Mutating a nanobody against a DUF3006 domain-containing protein

A glutamate on a loop stood out at the site studied here, offering both a negative charge and backbone hydrogen bonding beside a patch of hydrophobic residues. It belonged to the target, a DUF3006 domain-containing protein from Bacillales, and the binder was a nanobody. All structures and outcomes below came from computer prediction, and none was measured in a laboratory.

Target sequence: MDDSTSKNSCAIQRVGKIIKLEDQTVIMLINGKQIEVPLTKIAGEIVPGDLVVWSGKSWSRKSDIV

Starting nanobody: DVQLVESGGGLVQAGGSLRLSCAASGFTFSKQAMYWGRQAPGKGREWVSGISWDSSRIAYASSVKGRFTISRDNAKNTLYLQMNNLKPEDTALYYCAKFQRTGGLFLYWGQGTQVTVSS

Co-folded model of the target and the binder:
Amino acid sequence: MDDSTSKNSCAIQRVGKIIKLEDQTVIMLINGKQIEVPLTKIAGEIVPGDLVVWSGKSWSRKSDIV
Amino acid sequence: DVQLVESGGGLVQAGGSLRLSCAASGFTFSKQAMYWGRQAPGKGREWVSGISWDSSRIAYASSVKGRFTISRDNAKNTLYLQMNNLKPEDTALYYCAKFQRTGGLFLYWGQGTQVTVSS
């Protein structure tokens, strides 16, 4: 007799806020911590103040996600 | 070949105003976010303001908010920065910038225009 264990429903959506732009990086606020993220990980154009979401490959502005 | 050419800098007394222009060529200006940055003597470059391609999203550094106004004219491929109530600490070389895709994504900066605010 096999019982299925409960599912783990833990989906963590990484959301960042663009704080400022540097030459090759952005400063992003994630969970109250400022981190430096390479521009190569940014998909599309951003303005400081934009909210971005991690897709598993890149950060995209929240309103650009369908 | 991308070019960003800043102009409108100069010497101005504290409390005065200047309007900077950035003439853009070599890319589709109307589809790109644009930025202003500045570098004071002996300091690193800091961002000042940014504007989305359609002007619907605008941001300012806290040190200039309420005094500076970014705008763009997509028909003339020109970015502007209206600087009011200037202070000696606003003295810097001012650059416009855009994202550039060549071997990776980075900010491409113009050569800059000098703004000097005397007391």
């Amino acid at each position: 007799m096999d019982d299925s264990t409960s599912k783990n429903s833990c989906a963590i959506q990484r959301v960042g806020k663009i704080i400022k732009l540097e030459d090759q990086t952005v400063i992003m606020l994630i969970n109250g911590k400022q981190i430096e993220v390479p521009l190569t990980k940014i998909a599309g154009e951003i303005v400081p103040g934009d909210l971005v979401v991690w897709s598993g490959k890149s950060w995209s502005r929240k309103s650009d996600i369908v | 070949d991308v070019q960003l050419v800043e102009s409108g800098g100069g010497l101005v007394q504290a409390g005065g105003s200047l309007r900077l222009s950035c003439a853009a060529s070599g890319f589709t200006f109307s589809k790109q976010a644009m930025y202003w940055g500045r570098q004071a003597p002996g300091k690193g470059r800091e961002w000042v303001s940014g504007i989305s391609w359609d002007s619907s999203r605008i941001a300012y550094a806290s040190s200039v908010k309420g005094r500076f106004t970014i705008s763009r004219d997509n028909a003339k491929n020109t970015l502007y920065l209206q600087m009011n109530n200037l202070k000696p600490e606003d003295t810097a070389l001012y650059y416009c910038a855009k994202f550039q895709r060549t071997g990776g994504l980075f900010l491409y900066w113009g050569q800059g225009t000098q703004v000097t605010v005397s007391s």

Residues are numbered sequentially along each chain, without an antibody numbering scheme. At the start, the nanobody's CDR1 loop met that glutamate, target Glu45, along with target Leu21 and Ile46. CDR2 reached target Pro48, Asp50 and Arg61, CDR3 covered a patch including target Leu39 and Ile42, and framework tryptophans met target Lys20, Asp23 and Pro48. Each variant was made from the best design so far, called the parent sequence, and compared with it.

Variant 1 combined G50A in CDR2 with L105A in CDR3. Binder Gly50 had grazed target Val47, and binder Leu105 had rested against target Ile42. Predicted binding was improved, and this became the parent sequence. Ala50 only brushed target Val47 and Pro48, while Ala105 settled on the target's helical Leu39 and Thr40. Binder Arg101 gained hydrogen bonds to the backbone of target Ile42 and Gly44, and binder Phe99 traded target Glu45 and Ile46 for Ile42. A smaller residue at 105 may have let CDR3 seat differently, although this variant alone could not separate the mutations.

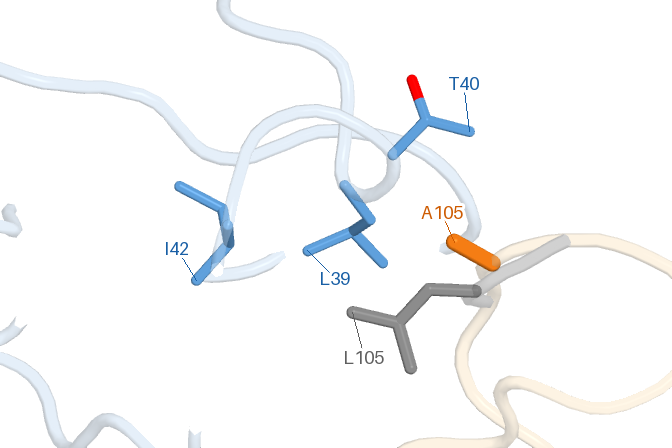
L105A beside target Leu39, Thr40 and Ile42, with the old side chain in gray, the new one in orange and target residues in blue. These views use one predicted model apiece and draw its polar contacts as dashes; the text counts only contacts that most of the models share.

Variant 2 carried A50G, removing the methyl group of an alanine that lay at the edge of target Val47 and Pro48. Predicted binding was essentially unchanged, and the parent sequence kept Ala50. Gly50 still grazed target Val47, though binder Arg57 stopped packing there. Because this variant differed from the start only by L105A, it pointed to that mutation as the main source of the earlier gain.

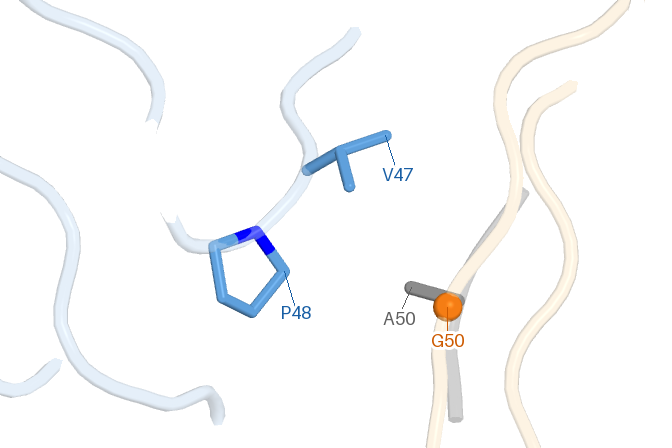
A50G near target Val47 and Pro48.

Variant 3 paired R57W in CDR2 with F106L in CDR3. Binder Arg57 had formed a salt bridge with target Asp50 and leaned on target Val47 and the similarly charged Arg61. Binder Phe106 had only skimmed target Asp23, Gln24 and Leu39. Predicted affinity was far lower, and neither mutation was kept. The nanobody could no longer be placed reliably, so its new contacts were unknown. Loss of the salt bridge was a plausible cause, but F106L could have contributed.

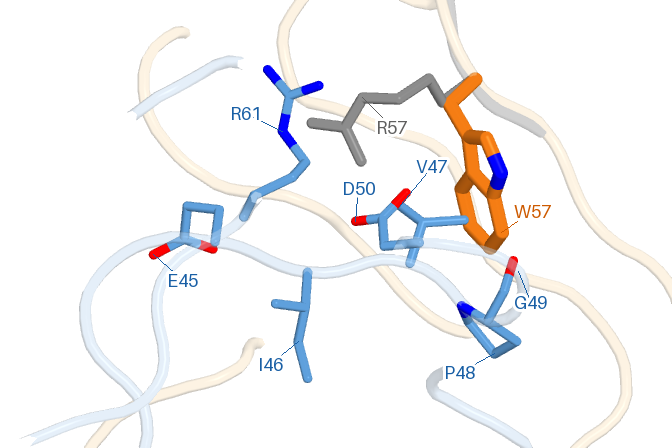
R57W laid onto the parent's pose, with target residues including Val47, Asp50 and Arg61.

Variant 4 introduced K31R in CDR1, where binder Lys31 had made only glancing contact with target Glu45. The predicted effect was neutral, and the parent sequence stood. Arg31 was just as marginal to the interface. Exchanging one positive side chain for another probably mattered little because neither formed a salt bridge with the glutamate.

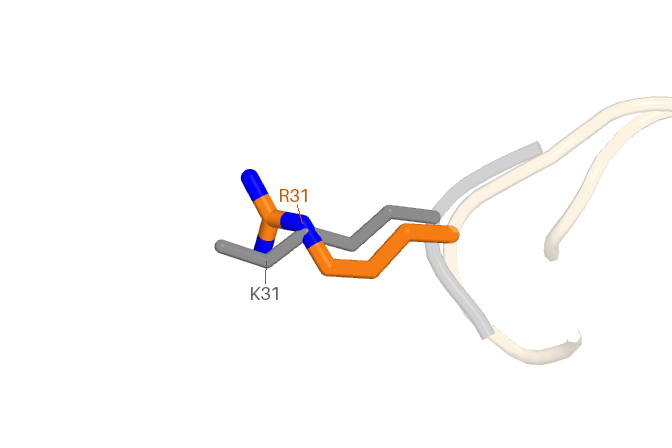
K31R, with no target residue close enough to be drawn.

Variant 5 changed CDR3 with R101L and L107N. Binder Arg101 had hydrogen-bonded to the backbone of target Ile42 and Gly44 and touched target Ala43. Binder Leu107 had lain along target Leu21, Glu22 and Asp23, bonding backbone to backbone with the last. The variant was predicted to bind worse and was dropped. Leu101 merely rested on target Gly44, since a hydrocarbon side chain cannot donate hydrogen bonds, and Asn107 scarcely reached target Asp23. Either loss could have loosened the loop.

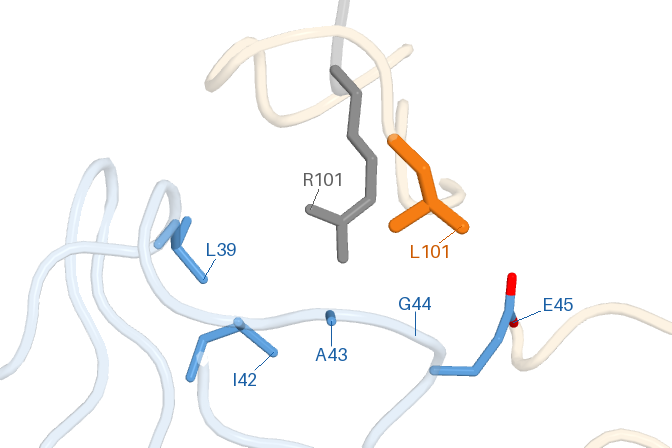
R101L near target Ile42, Ala43 and Gly44.

Variant 6 made the single mutation A105V, at the alanine that sat against target Leu39 and Thr40. Predicted affinity stayed about level, so Ala105 remained. Valine touched the same helical residues. Binder Phe99 moved from target Ile42 back to Glu45 and Ile46, binder Ala33 lost its backbone hydrogen bond to target Glu45, and binder Leu107 left target Leu21. A little extra bulk was apparently absorbed through rearrangement, with no net benefit.

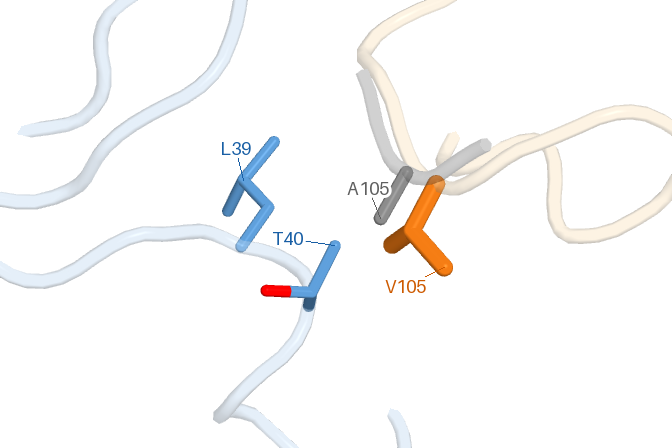
A105V beside target Leu39 and Thr40.

Variant 7 joined A59L in CDR2 to R101Q. Binder Ala59 had rested on target Pro48, while Arg101 had held the backbone of target Ile42 and Gly44. Predicted binding was reduced, and the parent sequence was retained. Leu59 still met target Pro48, and Gln101 kept the bond to target Ile42 but lost the one to Gly44. Binder Trp53 gained a backbone hydrogen bond to target Glu45. The shorter, neutral glutamine may have been an incomplete substitute for arginine, but the bulkier leucine could also have been responsible.

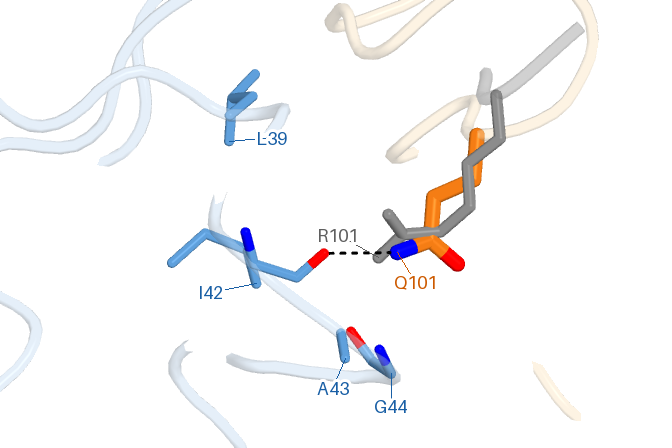
R101Q with target Leu39, Ile42, Ala43 and Gly44.

Variant 8 carried R101V and A105I, replacing the arginine bonded to target Ile42 and Gly44 and the alanine against target Leu39 and Thr40. The predicted effect was negative, and both were discarded. Ile105 kept the helix contacts, but Val101 made no lasting contact with the target, and binder Leu107 slipped off target Leu21. The result fitted a need for hydrogen-bond donors at 101, though crowding at 105 could not be excluded.

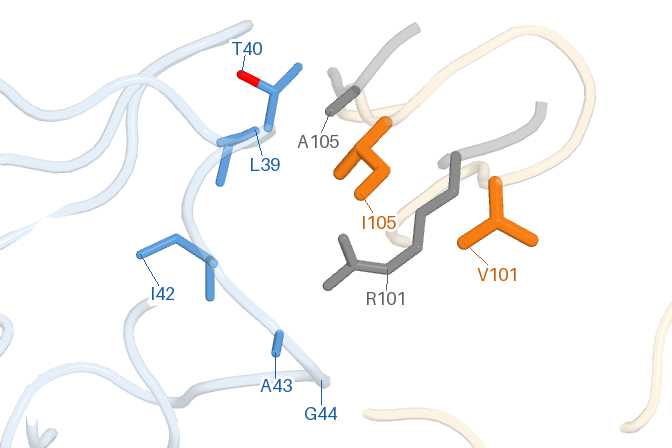
A105I and R101V with target Leu39, Thr40, Ile42, Ala43 and Gly44.

Variant 9 introduced Q32Y in CDR1, where binder Gln32 had lightly brushed target Glu45. It was predicted to bind about as well as the parent sequence, which stayed in place. Tyr32 also made only faint contact with the glutamate. Like its neighbor at 31, this position seemed too peripheral for the new side chain to add much.

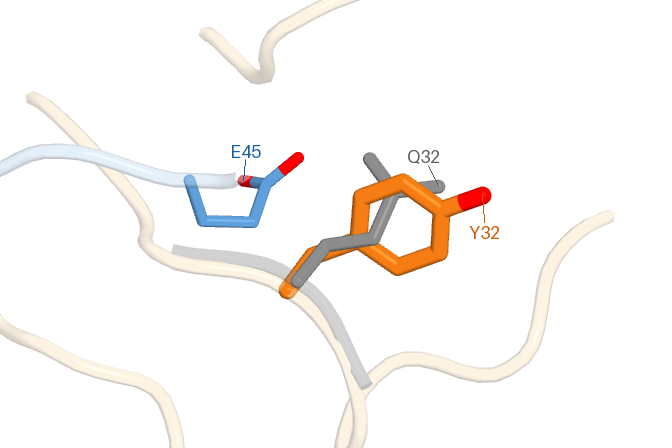
Q32Y near target Glu45.

Variant 10 combined R57Y with A105V. Binder Arg57 had paired with target Asp50, and Ala105 had lain against target Leu39 and Thr40. Predicted binding was sharply reduced, and the variant was set aside. No dependable arrangement of the complex emerged. Since A105V alone had been neutral, R57Y was the likely cause. Tyrosine can pack and donate a hydrogen bond, but it offers an aspartate no positive charge.

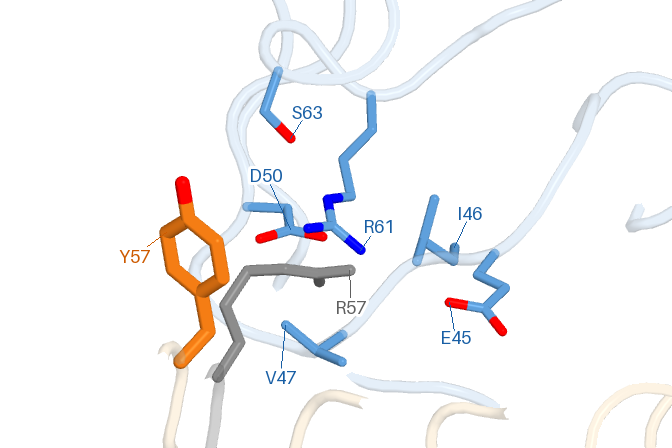
R57Y among target residues including Val47, Asp50 and Arg61.

Variant 11 brought together A33R in CDR1 and I58Y in CDR2. Binder Ala33 had hydrogen-bonded through its backbone to target Glu45, and binder Ile58 had just reached target Val47. The pair was predicted to bind far worse and was not kept. The nanobody's position became too uncertain to read contacts. An arginine near a glutamate might look attractive, but there may have been no room for it where alanine had fitted. The tyrosine could equally have disturbed CDR2.

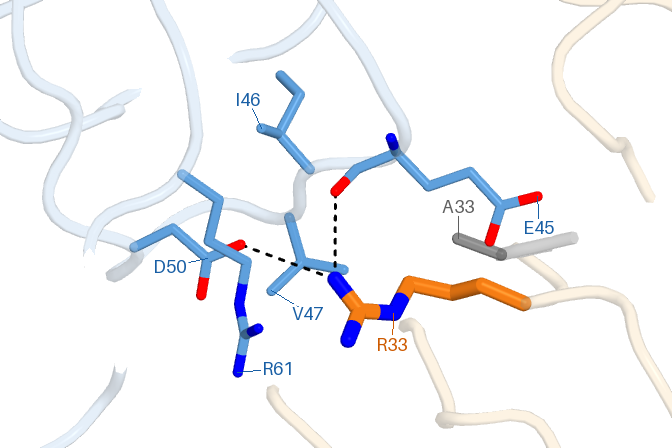
A33R with target residues including Glu45, Ile46 and Val47.

Variant 12 altered CDR2 with I51L and R57Q. Binder Ile51 had grazed target Val47, while Arg57 had packed there and formed the salt bridge with target Asp50. The predicted effect was strongly negative, leaving the parent sequence as it was. The complex had no well-defined geometry. Glutamine is polar but shorter than arginine and uncharged, which suggested that polarity alone was insufficient at 57, although I51L was not tested separately.

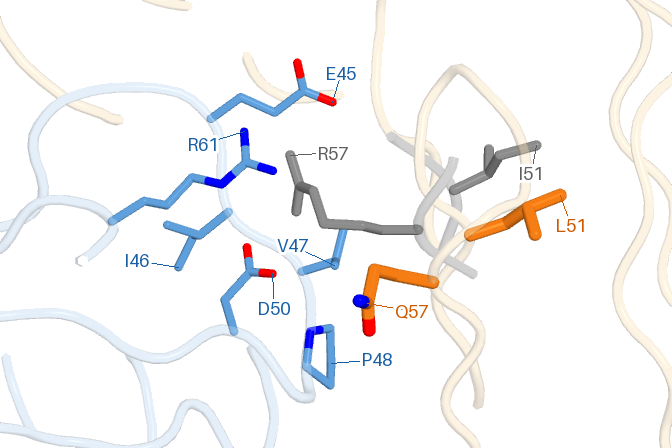
R57Q and I51L near target Val47, Asp50 and Arg61.

Variant 13 carried A59Y alone, at the alanine resting on target Pro48. Predicted affinity was lower, so Ala59 stayed. Tyr59 still touched the proline, and binder Trp47 gained contact with target Leu21, but binder Arg57 lost its packing against target Val47. Aromatic rings often stack well on proline, yet here the bulk may have nudged nearby side chains aside. A preference for a small residue would also fit the variant containing A59L.

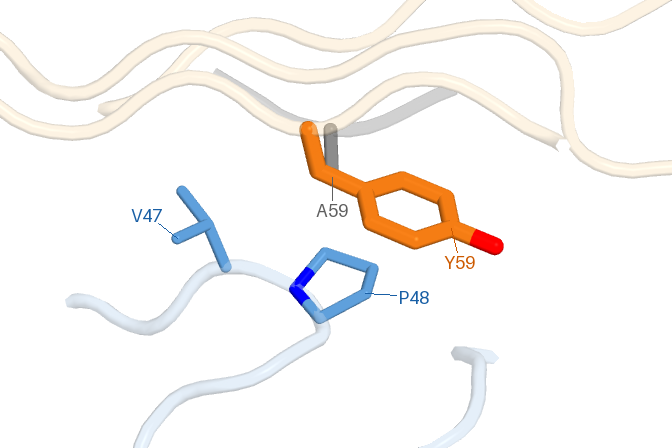
A59Y beside target Val47 and Pro48.

Variant 14 changed adjacent residues with R57F and I58L. Binder Arg57 had engaged target Val47, Asp50 and Arg61, whereas Ile58 had only skimmed target Val47. Predicted affinity was much lower, and neither mutation advanced. No trustworthy placement of the nanobody was found. Phenylalanine removed any repulsion from target Arg61 but also the attraction to target Asp50, which probably mattered more. A contribution from I58L remained possible.

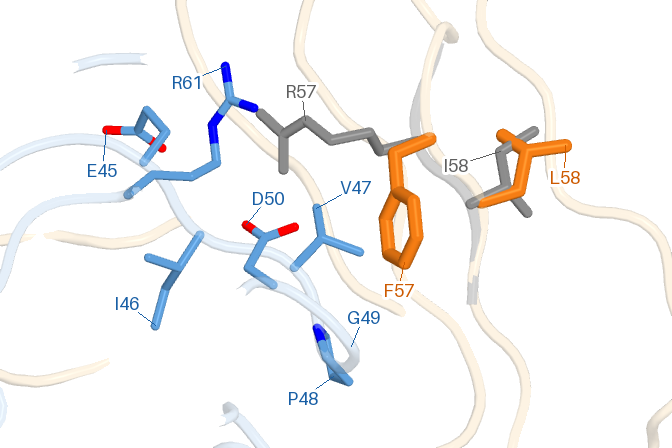
R57F and I58L laid onto the parent's pose, near target Val47, Asp50 and Arg61.

Variant 15 introduced W53H in CDR2, where binder Trp53 had made no consistent contact with the target. Predicted affinity was higher, and the variant became the parent sequence. His53 packed against target Glu45 and hydrogen-bonded to it through both backbone and side chain. The smaller, more polar imidazole ring probably fitted beside the carboxylate more easily than the bulky indole had.

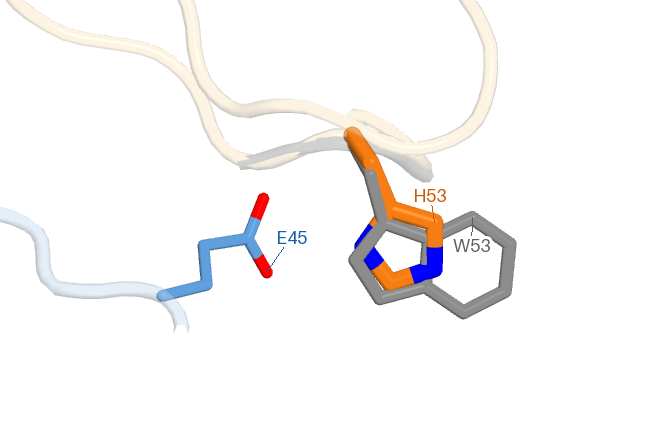
W53H beside target Glu45.

Variant 16 paired Y35L in CDR1 with R57Q. Binder Tyr35 had touched target Leu21 and hydrogen-bonded to the backbone of target Ile46. In this parent sequence, binder Arg57 had formed salt bridges with both target Glu45 and Asp50. Predicted binding was greatly reduced, and both mutations were dropped. The complex could not be modelled with confidence, as with every other replacement of Arg57. That pattern implicated the lost charge and left the effect of Y35L unknown.

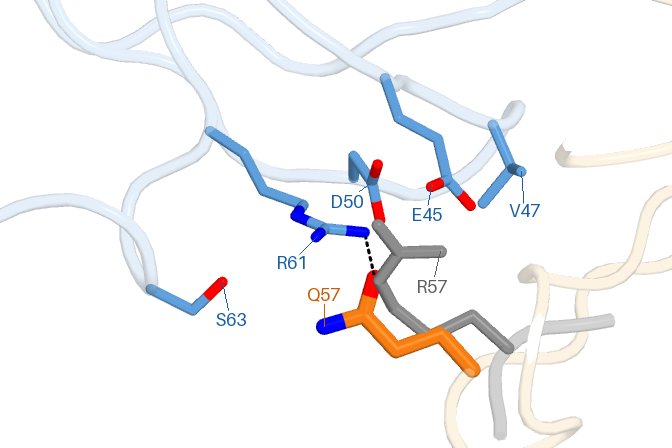
R57Q with target residues including Glu45, Asp50 and Arg61.

Variant 17 made the single mutation Y35I, replacing the tyrosine that contacted target Leu21 and the backbone of target Ile46. The predicted effect was positive, and the mutation entered the parent sequence. Ile35 gave up the hydrogen bond but stayed against target Leu21, which gained binder Trp47 and Phe99 as partners while losing binder Leu107. Binder Ala50 replaced Arg57 against target Val47, and Phe99 left target Ile42. The more compact side chain may have let the aromatic residues close around the target leucine, outweighing the lost bond.

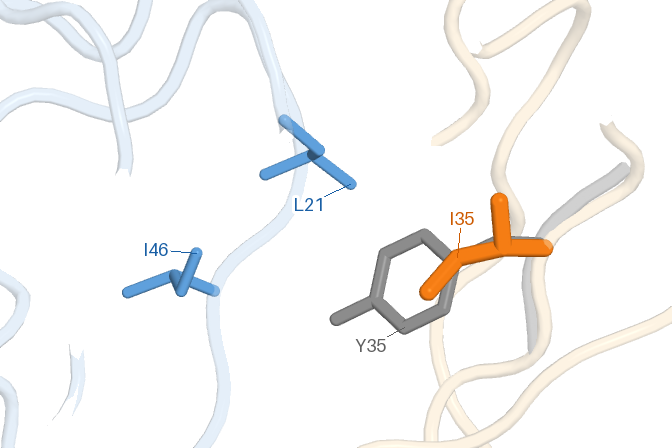
Y35I with target Leu21 and Ile46.

Variant 18 carried A105L, restoring the starting leucine where alanine had met target Leu39 and Thr40. It was predicted to bind worse, and Ala105 was retained. Leu105 touched the same residues, but binder Arg101 lost its hydrogen bonds to the backbone of target Ile42 and Gly44, and binder Trp47 left target Leu21. This mirrored variant 1 and suggested that leucine here kept CDR3 from bringing Arg101 into position.

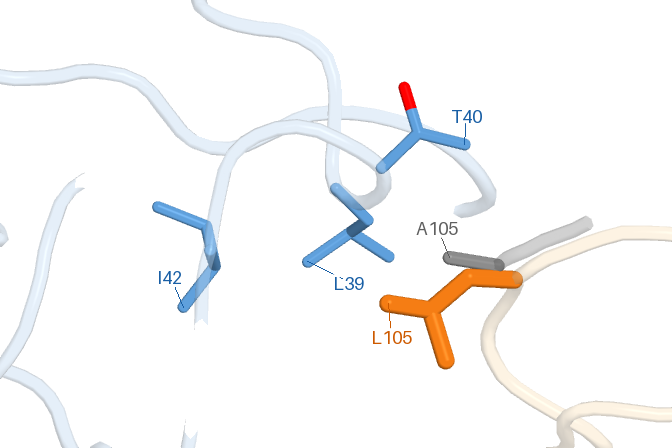
A105L near target Leu39, Thr40 and Ile42.

The best design overall was variant 17, which carried Y35I, G50A, W53H and L105A. It was predicted to bind far better than the start, with a confidently modelled interface.

Final nanobody: DVQLVESGGGLVQAGGSLRLSCAASGFTFSKQAMIWGRQAPGKGREWVSAISHDSSRIAYASSVKGRFTISRDNAKNTLYLQMNNLKPEDTALYYCAKFQRTGGAFLYWGQGTQVTVSS

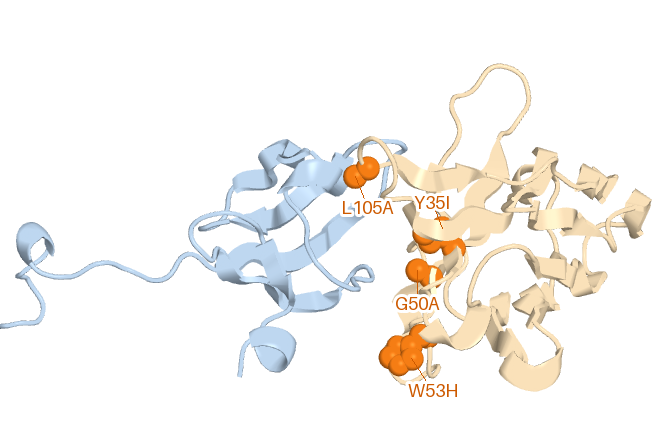
The whole final complex, with the target in pale blue, the binder in pale orange and side chains that differ from the start as orange spheres.

Above all, the predictions favored arginine at binder position 57, pairing with target Glu45 and Asp50 despite the nearby target Arg61. Every variant with an aromatic residue or glutamine there fared far worse, although each also carried another mutation. The predictions also favored histidine at 53, which joined the backbone of binder Ala33 around target Glu45, and arginine at 101 for the backbone of target Ile42 and Gly44. In the final model, binder Leu107 and the framework residues Arg45 and Trp109 held target Asp23.

For the hydrophobic patch, the predictions favored isoleucine over tyrosine at binder position 35, with binder Trp47 and Phe99 gathered around target Leu21. Small side chains suited the other packing sites: alanine at 59 against target Pro48, and alanine or valine at 105 against the target helix. The mutations tried at binder positions 31, 32 and 50 made little difference. The changes to avoid were replacing Arg57 or Arg101, placing tyrosine at 59 or leucine at 105, and the combinations containing A33R or L107N.